# Reading an Antibody Interface on a Glutaredoxin Family Protein

How does a binder hold a surface that is both greasy and strongly positive? The target is a glutaredoxin family protein from a Chloroflexota bacterium. Glutaredoxins are small redox proteins, typically with an active-site cysteine near the start of a helix.

Target sequence: MSMKEVKIYSTPYCPWCKKTKKLLEDNGITYQDFDVAADRTAREEMISKAGQMAVPVIEIDGDFAIGYDEGWLTQKRGL

The binder is an antibody Fv, its heavy chain marked H: and its light chain L:. Residues are numbered sequentially along each chain.

Starting design, the first parent sequence: VH: QVQLVQSGAEVKKPGASVKVSCKASGYTFTKYATSWVRQAPGQGLEWMGVIIPDDLAFYAQKLQGRVTMTTDTSTSTAYMELRSLRSDDTAVYYCARDRDHTLDVWGQGTTVTVSS VL: DIQMTQSPSSLSASVGDRVTITCRASEDIDNYLSWYQQKPGKAPKLLIYAASKLHTGVPSRFSGSGSGTDFTLTISSLQPEDFATYYCQQSLSPWTFGQGTKLEIK

The site mixes Tyr13, Pro15, Trp16 and Met53 with the positive side chains Lys18, Lys19, Lys22, Arg40 and Arg43. A binder must therefore cover nonpolar surface and also answer positive charge. Structures and effects on binding alike are computed here; none has been measured.

Each variant below is compared with the current parent sequence. Try to answer before reading on.

## H:Ile52 to Ser, H:His101 to Val, L:Tyr32 to Ser

True or false: H:Ile52 to Ser, H:His101 to Val and L:Tyr32 to Ser together would cost the binder some of its binding to the target.

Result: True; a large loss is predicted, and the parent sequence stays. In the parent, H:Ile52 (CDR-H2) covers target Pro15, Trp16 and Lys19. H:His101 (CDR-H3) lightly meets Thr11 and Val55. L:Tyr32 (CDR-L1) lies on Arg43 and Met53, and its side chain hydrogen-bonds to the backbone of Met53. The variant has no reliable modelled placement, so its new contacts can't be read. Two serines offer less nonpolar surface, a possible reason, but the edits can't be separated.

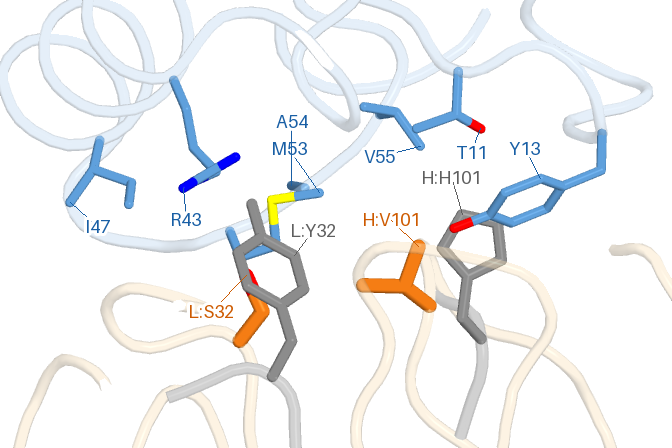
Modelled close-up of L:Tyr32 to Ser and H:His101 to Val, with old side chains gray, new ones orange and target residues, including Arg43, Met53 and Val55, blue. Only one of the repeated predictions is pictured each time, with dashes for its possible hydrogen bonds; the discussion ignores those that don't recur across predictions.

## H:Thr30 to Ile, H:Asp54 to Asn

Does combining H:Thr30 to Ile with H:Asp54 to Asn make the binder–target association less stable?

Result: Yes, much less stable by prediction; the parent sequence stays. Residue H:30 (CDR-H1) brushes target Trp16 before and after. In CDR-H2, H:Asp54 forms a salt bridge with Lys19, whereas Asn54 only touches it. Losing a negative charge opposite a lysine probably hurts, though the edits were not tested apart.

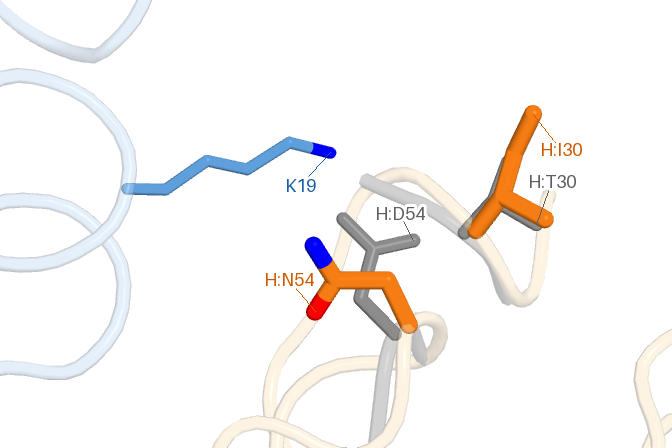
Modelled close-up of H:Asp54 to Asn and H:Thr30 to Ile, with target Lys19.

## H:Tyr32 to Ile, L:Leu92 to Asn

Are H:Tyr32 to Ile and L:Leu92 to Asn, made together, likely to strengthen binding?

Result: No, they probably weaken it, and the parent sequence stays. Residue H:32 (CDR-H1) grazes target Trp16 either way. L:Leu92 (CDR-L3) covers Ala37 and Arg43, but Asn92 keeps only Ala37. H:Trp47 also loses Tyr13, while H:His101 gains Val55. Polar Asn may suit this partly nonpolar spot less well than Leu.

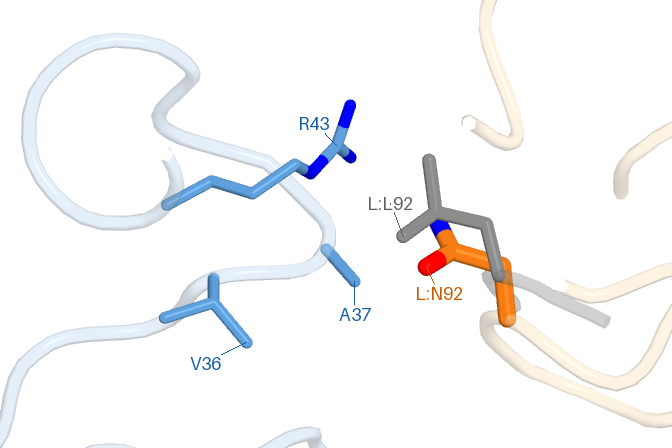
Modelled close-up of L:Leu92 to Asn, with target Val36, Ala37 and Arg43.

## L:Leu92 to Arg, L:Ser93 to Tyr

If the variant with L:Leu92 to Arg and L:Ser93 to Tyr were made, would it lose grip on the target?

Result: Yes, its grip is predicted to loosen greatly; the parent sequence stays. Both residues sit in CDR-L3. Arg92 still touches target Ala37 and gains a hydrogen bond to its backbone, but now lies near the like-charged Arg43. Tyr93 packs against Pro12, Tyr13 and Ala37, which Ser93 only grazed. Repulsion between arginines may outweigh the added contact.

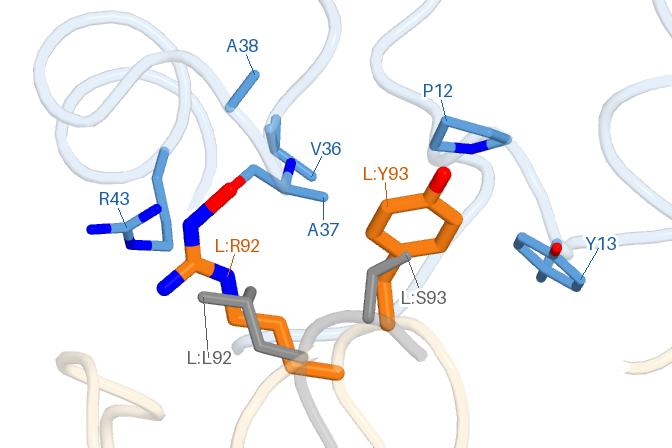
Modelled close-up of L:Leu92 to Arg and L:Ser93 to Tyr, with target Pro12, Tyr13, Ala37 and Arg43 among the residues drawn.

## H:Leu56 to Val, L:Pro94 to Asp

Does the variant with H:Leu56 to Val and L:Pro94 to Asp represent an improvement in binding to the target?

Result: Yes, a predicted improvement; both edits carry forward into a new parent sequence. In CDR-H2, Leu56 covers target Lys18 and Lys19, while Val56 covers Pro15 and Lys18. In CDR-L3, Pro94 packs on Tyr13, but Asp94 only grazes it. H:Trp47 loses Tyr13 too. These contacts don't explain the gain, and neither edit can claim it.

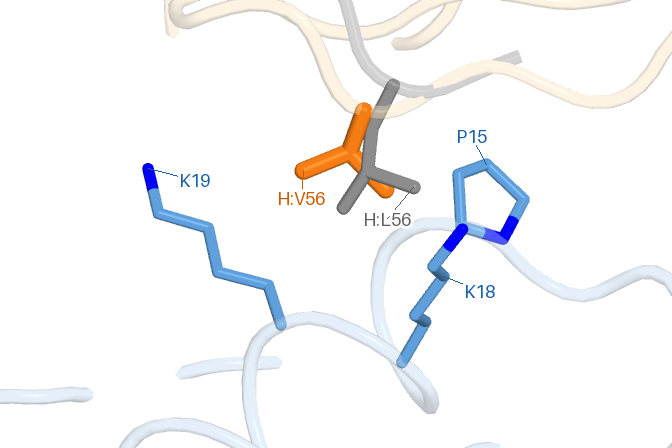
Modelled close-up of H:Leu56 to Val, with target Pro15, Lys18 and Lys19.

## L:Asp30 to Ser, L:Asp94 to Glu

Hypothetically, would L:Asp30 to Ser with L:Asp94 to Glu make this binder worse at binding the target or better?

Result: Neither, by prediction; binding is about the same and the parent sequence stays. In CDR-L1, Asp30 has a salt bridge with target Arg43, and Ser30 has a hydrogen bond instead. In CDR-L3, Glu94 packs on Tyr13 and hydrogen-bonds to it, where Asp94 only grazed it. L:Asp28 gains a salt bridge with Arg43, which may offset the charge lost at L:30.

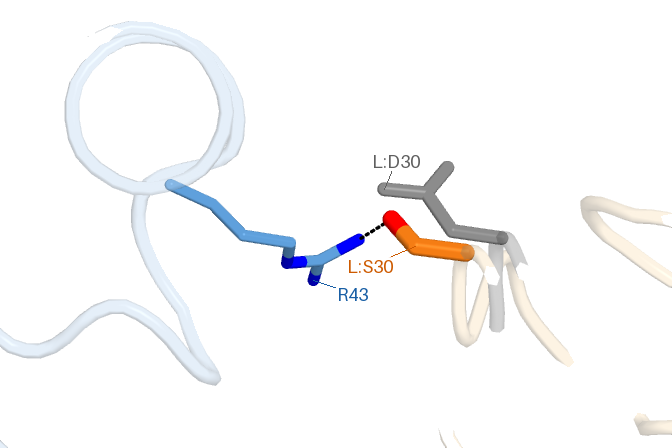
Modelled close-up of L:Asp30 to Ser, with target Arg43.

## H:His101 to Phe, L:Asp94 to Glu

True or false: H:His101 to Phe with L:Asp94 to Glu would cost the binder some of its binding to the target.

Result: True; a large loss is predicted, and the parent sequence stays. In CDR-H3, His101 lightly meets target Thr11 and Tyr13, while Phe101 packs on Val55. Glu94 gains packing on Tyr13 as L:Trp95 loses it. The contacts don't account for so large a drop. The same Glu94 was about neutral beside L:Ser30, so Phe101 is the likelier culprit, though not proven.

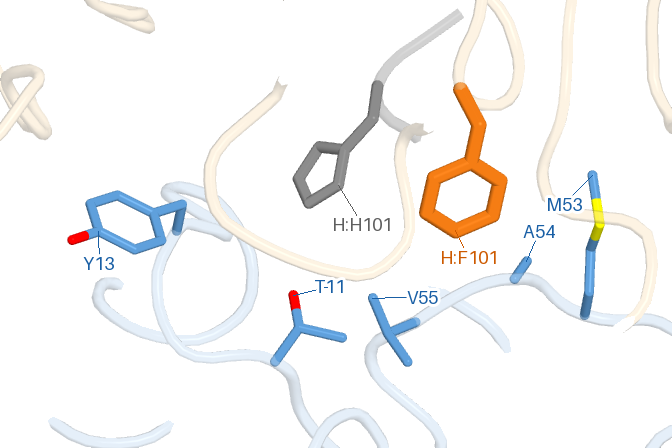
Modelled close-up of H:His101 to Phe, with target Thr11, Tyr13 and Val55 among the residues drawn.

## H:Phe58 to Ile, L:Asp30 to Ser

Does pairing H:Phe58 to Ile with L:Asp30 to Ser make the binder–target association less stable?

Result: No, the association is predicted to become more stable; both edits enter a new parent sequence. In CDR-H2, Phe58 covers target Pro12, Tyr13, Cys14, Pro15 and Lys18. Ile58 keeps Tyr13, Cys14 and Pro15. Ser30 again replaces a salt bridge to Arg43 with a hydrogen bond. Smaller Ile may simply fit better, but the pair was tested together.

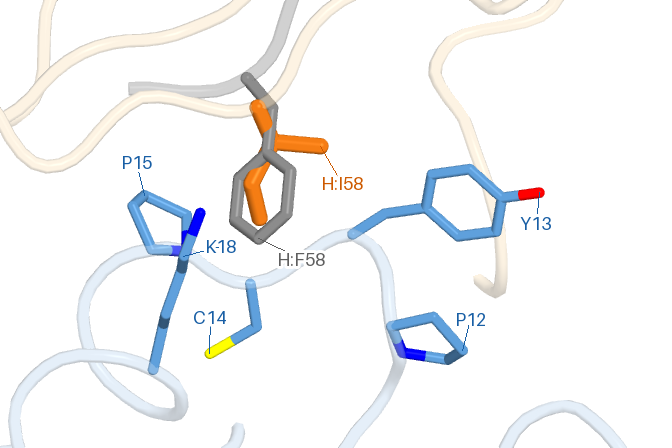
Modelled close-up of H:Phe58 to Ile, with target Pro12, Tyr13, Cys14, Pro15 and Lys18.

## L:Asp28 to Trp, L:Leu92 to Gly

Are L:Asp28 to Trp and L:Leu92 to Gly, made together, likely to strengthen binding?

Result: No, they probably weaken it greatly; the parent sequence stays. In CDR-L1, Asp28 has salt bridges with target Arg40 and Arg43, plus a hydrogen bond from its backbone to Arg43. Trp28 loses these and packs on Ile47. In CDR-L3, Leu92 covers Ala37 and Arg43, while Gly92 only grazes Met53. Uncharged Trp can't replace the acid's pairing with arginines, a likely part of the loss.

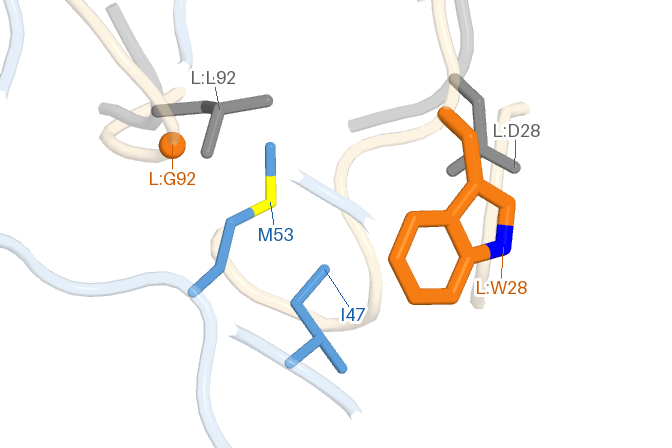
Modelled close-up of L:Asp28 to Trp and L:Leu92 to Gly, the old binder laid onto the new pose, with target Ile47 and Met53.

## H:Ala57 to Glu, L:Tyr32 to Thr, L:Asp94 to Glu

If the variant with H:Ala57 to Glu, L:Tyr32 to Thr and L:Asp94 to Glu were made, would it lose grip on the target?

Result: No, its grip is predicted to tighten; all three edits enter a new parent sequence. In CDR-H2, residue H:57 keeps its backbone hydrogen bond to target Lys18. In CDR-L1, Thr32 stays on Met53 but gives up Arg43 and the hydrogen bond Tyr32 made. Glu94 in CDR-L3 adds a hydrogen bond to Tyr13. Nearby, H:Asp55 gains a salt bridge with Lys22. More negative charge facing lysines may help, but no single edit earns the credit.

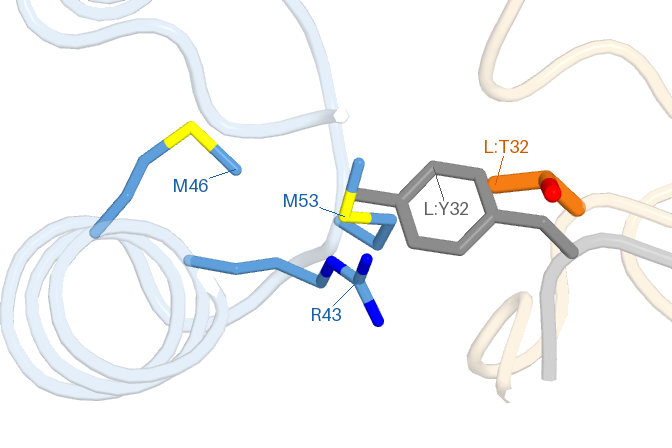
Modelled close-up of L:Tyr32 to Thr, with target Arg43, Met46 and Met53.

## L:Ser30 to His, L:Glu94 to Thr

Does the variant with L:Ser30 to His and L:Glu94 to Thr represent an improvement in binding to the target?

Result: No, a predicted regression; the parent sequence stays. His30 swaps the hydrogen bond to target Arg43 for packing on Ile47 and Met53. Thr94 still touches Tyr13 but loses its hydrogen bond. H:Asp54 gains a salt bridge with Lys19 as H:Asp55 loses Lys22. The lost polar contacts may matter more than the new packing.

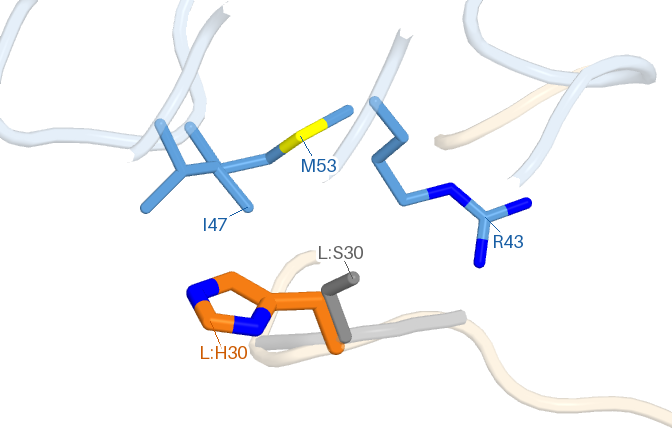
Modelled close-up of L:Ser30 to His, with target Arg43, Ile47 and Met53.

## L:Ser30 to Asp, L:Glu94 to Pro

Hypothetically, would L:Ser30 to Asp with L:Glu94 to Pro make this binder worse at binding the target or better?

Result: Worse, by prediction; the parent sequence stays. Asp30 only grazes target Ile47 and does not regain its earlier salt bridge with Arg43. L:Asp28 loses its own bridge to Arg43. Pro94 still packs on Tyr13, but its nonpolar side chain can't replace Glu94's hydrogen bond, which may contribute.

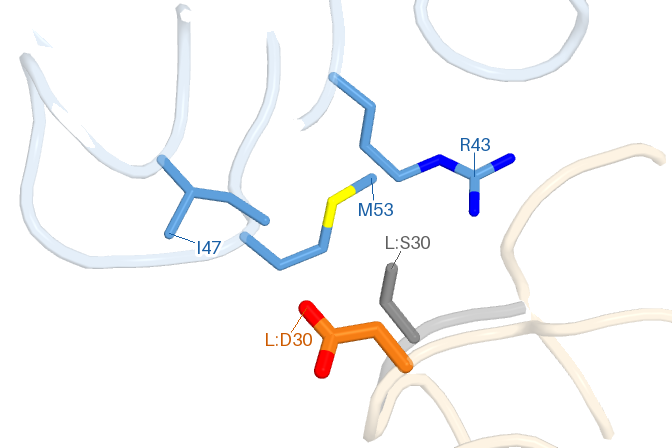
Modelled close-up of L:Ser30 to Asp, with target Arg43, Ile47 and Met53.

## H:Ile58 to Phe, L:Thr32 to Glu, L:Glu94 to Pro

True or false: H:Ile58 to Phe, L:Thr32 to Glu and L:Glu94 to Pro together would cost the binder some of its binding to the target.

Result: True, binding is predicted to be lost; the parent sequence stays. Phe58 regains target Pro12 while keeping Ile58's contacts. Glu32 remains on Met53, and Pro94 loses the hydrogen bond to Tyr13. H:Asp55 also loses Lys22, although H:Asp54 gains Lys19. Larger Phe adds contact without a net benefit, perhaps because it fits less well, but three edits are mixed here.

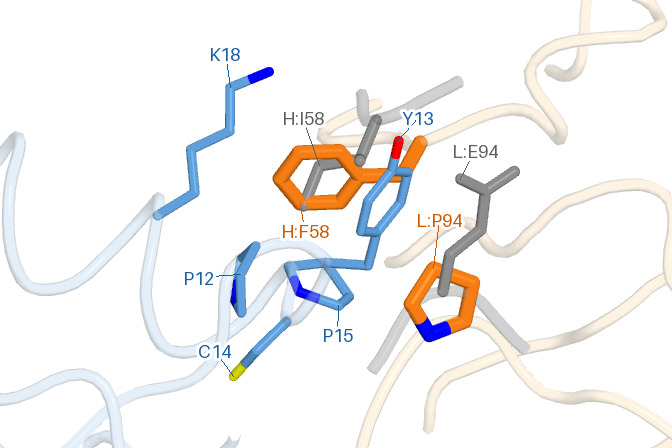
Modelled close-up of H:Ile58 to Phe and L:Glu94 to Pro, with target Pro12, Tyr13, Cys14, Pro15 and Lys18.

## H:Tyr32 to Arg, L:Leu92 to Phe

Does combining H:Tyr32 to Arg with L:Leu92 to Phe make the binder–target association less stable?

Result: Yes, less stable by prediction; the parent sequence stays. Arg32 grazes target Trp16, as Tyr32 did. Phe92 keeps Ala37 and Arg43 and adds Met53. Meanwhile L:Asp28 loses both its salt bridge and its backbone hydrogen bond to Arg43. The bulk of Phe may disturb that pairing.

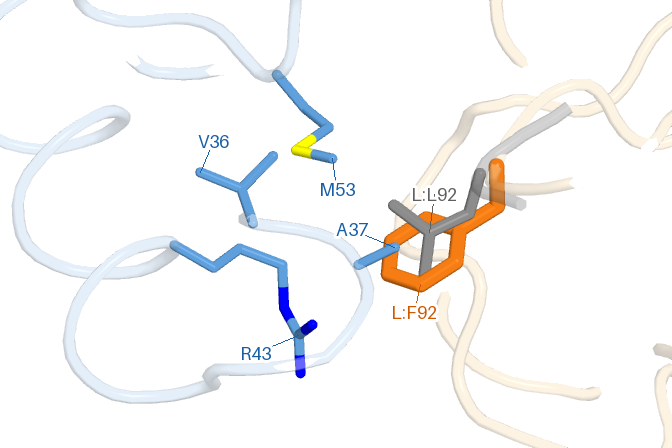
Modelled close-up of L:Leu92 to Phe in the variant with H:Tyr32 to Arg, with target Val36, Ala37, Arg43 and Met53.

## H:Thr30 to Ile, L:Leu92 to Phe

Are H:Thr30 to Ile and L:Leu92 to Phe, made together, likely to strengthen binding?

Result: No, they probably weaken it; the parent sequence stays. Ile30 grazes target Trp16, just as Thr30 did. Phe92 again adds Met53, and L:Asp28 again loses both bonds to Arg43. With a different heavy-chain partner, the same light-chain pattern returns. That points toward Phe92 without isolating it.

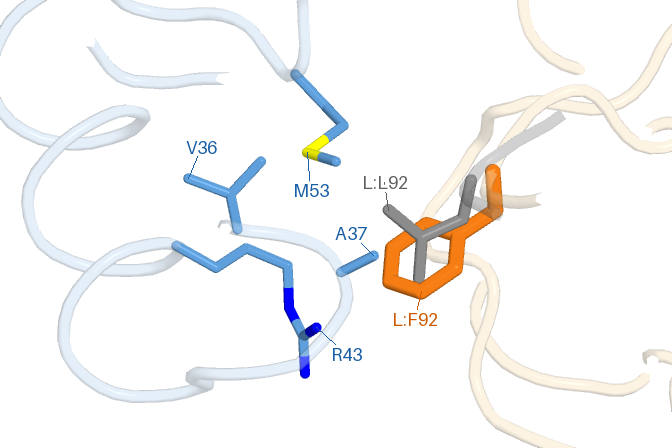
Modelled close-up of L:Leu92 to Phe in the variant with H:Thr30 to Ile, with target Val36, Ala37, Arg43 and Met53.

## L:Leu92 to Arg, L:Glu94 to Phe

If the variant with L:Leu92 to Arg and L:Glu94 to Phe were made, would it lose grip on the target?

Result: Yes, its grip is predicted to loosen greatly; the parent sequence stays. Leu92 covers target Ala37 and Arg43, and Glu94 packs on and hydrogen-bonds to Tyr13. The variant has no reliable modelled placement, so its own contacts are unknown. Adding a positive charge and removing a negative one probably suits this positive site poorly.

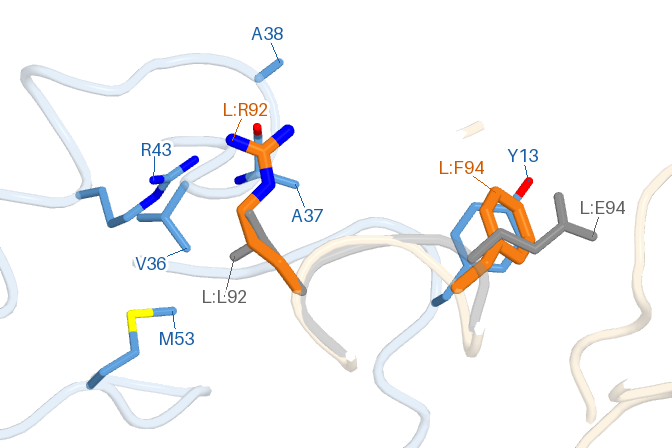
Modelled close-up of L:Leu92 to Arg and L:Glu94 to Phe, the variant laid onto the earlier design's pose, with target Tyr13, Ala37, Arg43 and Met53 among the residues drawn.

## The best design

The overall best is the variant that brought in H:Glu57, L:Thr32 and L:Glu94, on top of H:Val56, H:Ile58 and L:Ser30. It is predicted to bind far better than the starting design.

Final design: VH: QVQLVQSGAEVKKPGASVKVSCKASGYTFTKYATSWVRQAPGQGLEWMGVIIPDDVEIYAQKLQGRVTMTTDTSTSTAYMELRSLRSDDTAVYYCARDRDHTLDVWGQGTTVTVSS VL: DIQMTQSPSSLSASVGDRVTITCRASEDISNTLSWYQQKPGKAPKLLIYAASKLHTGVPSRFSGSGSGTDFTLTISSLQPEDFATYYCQQSLSEWTFGQGTKLEIK

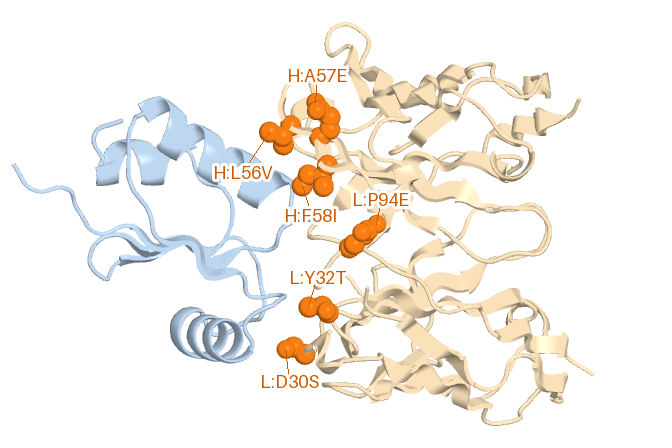
The whole modelled final complex, target pale blue and binder pale orange, with side chains that differ from the start as orange spheres.

## What this target wants from a binder

The predictions favor acids facing the positive patches. L:Asp28 pairs with Arg40 and Arg43, while H:Asp54 or H:Asp55 reaches Lys19 and Lys22. The variants that neutralized L:28 or H:54 both fell far, though each carried a second edit.

In CDR-H2, they favor compact nonpolar side chains: Ile52 and Ile58 around Pro15, with Val56 beside the lysines. Ile58 fared better than Phe58 in both directions of exchange, always in company.

In the light chain, Leu92 looks hard to replace: Asn, Arg, Gly and Phe all came with losses, none tested alone. At L:94, Glu can both pack on and hydrogen-bond to Tyr13; replacing it with Thr, Pro or Phe accompanied losses. Ser30 and Thr32 belong to the best design, but their separate effects are unresolved.

What to avoid, on these predictions, is extra positive charge near Arg43, or added bulk for its own sake. H:His101 is also best left alone for now, since both variants that changed it fell far, for reasons the contacts don't settle.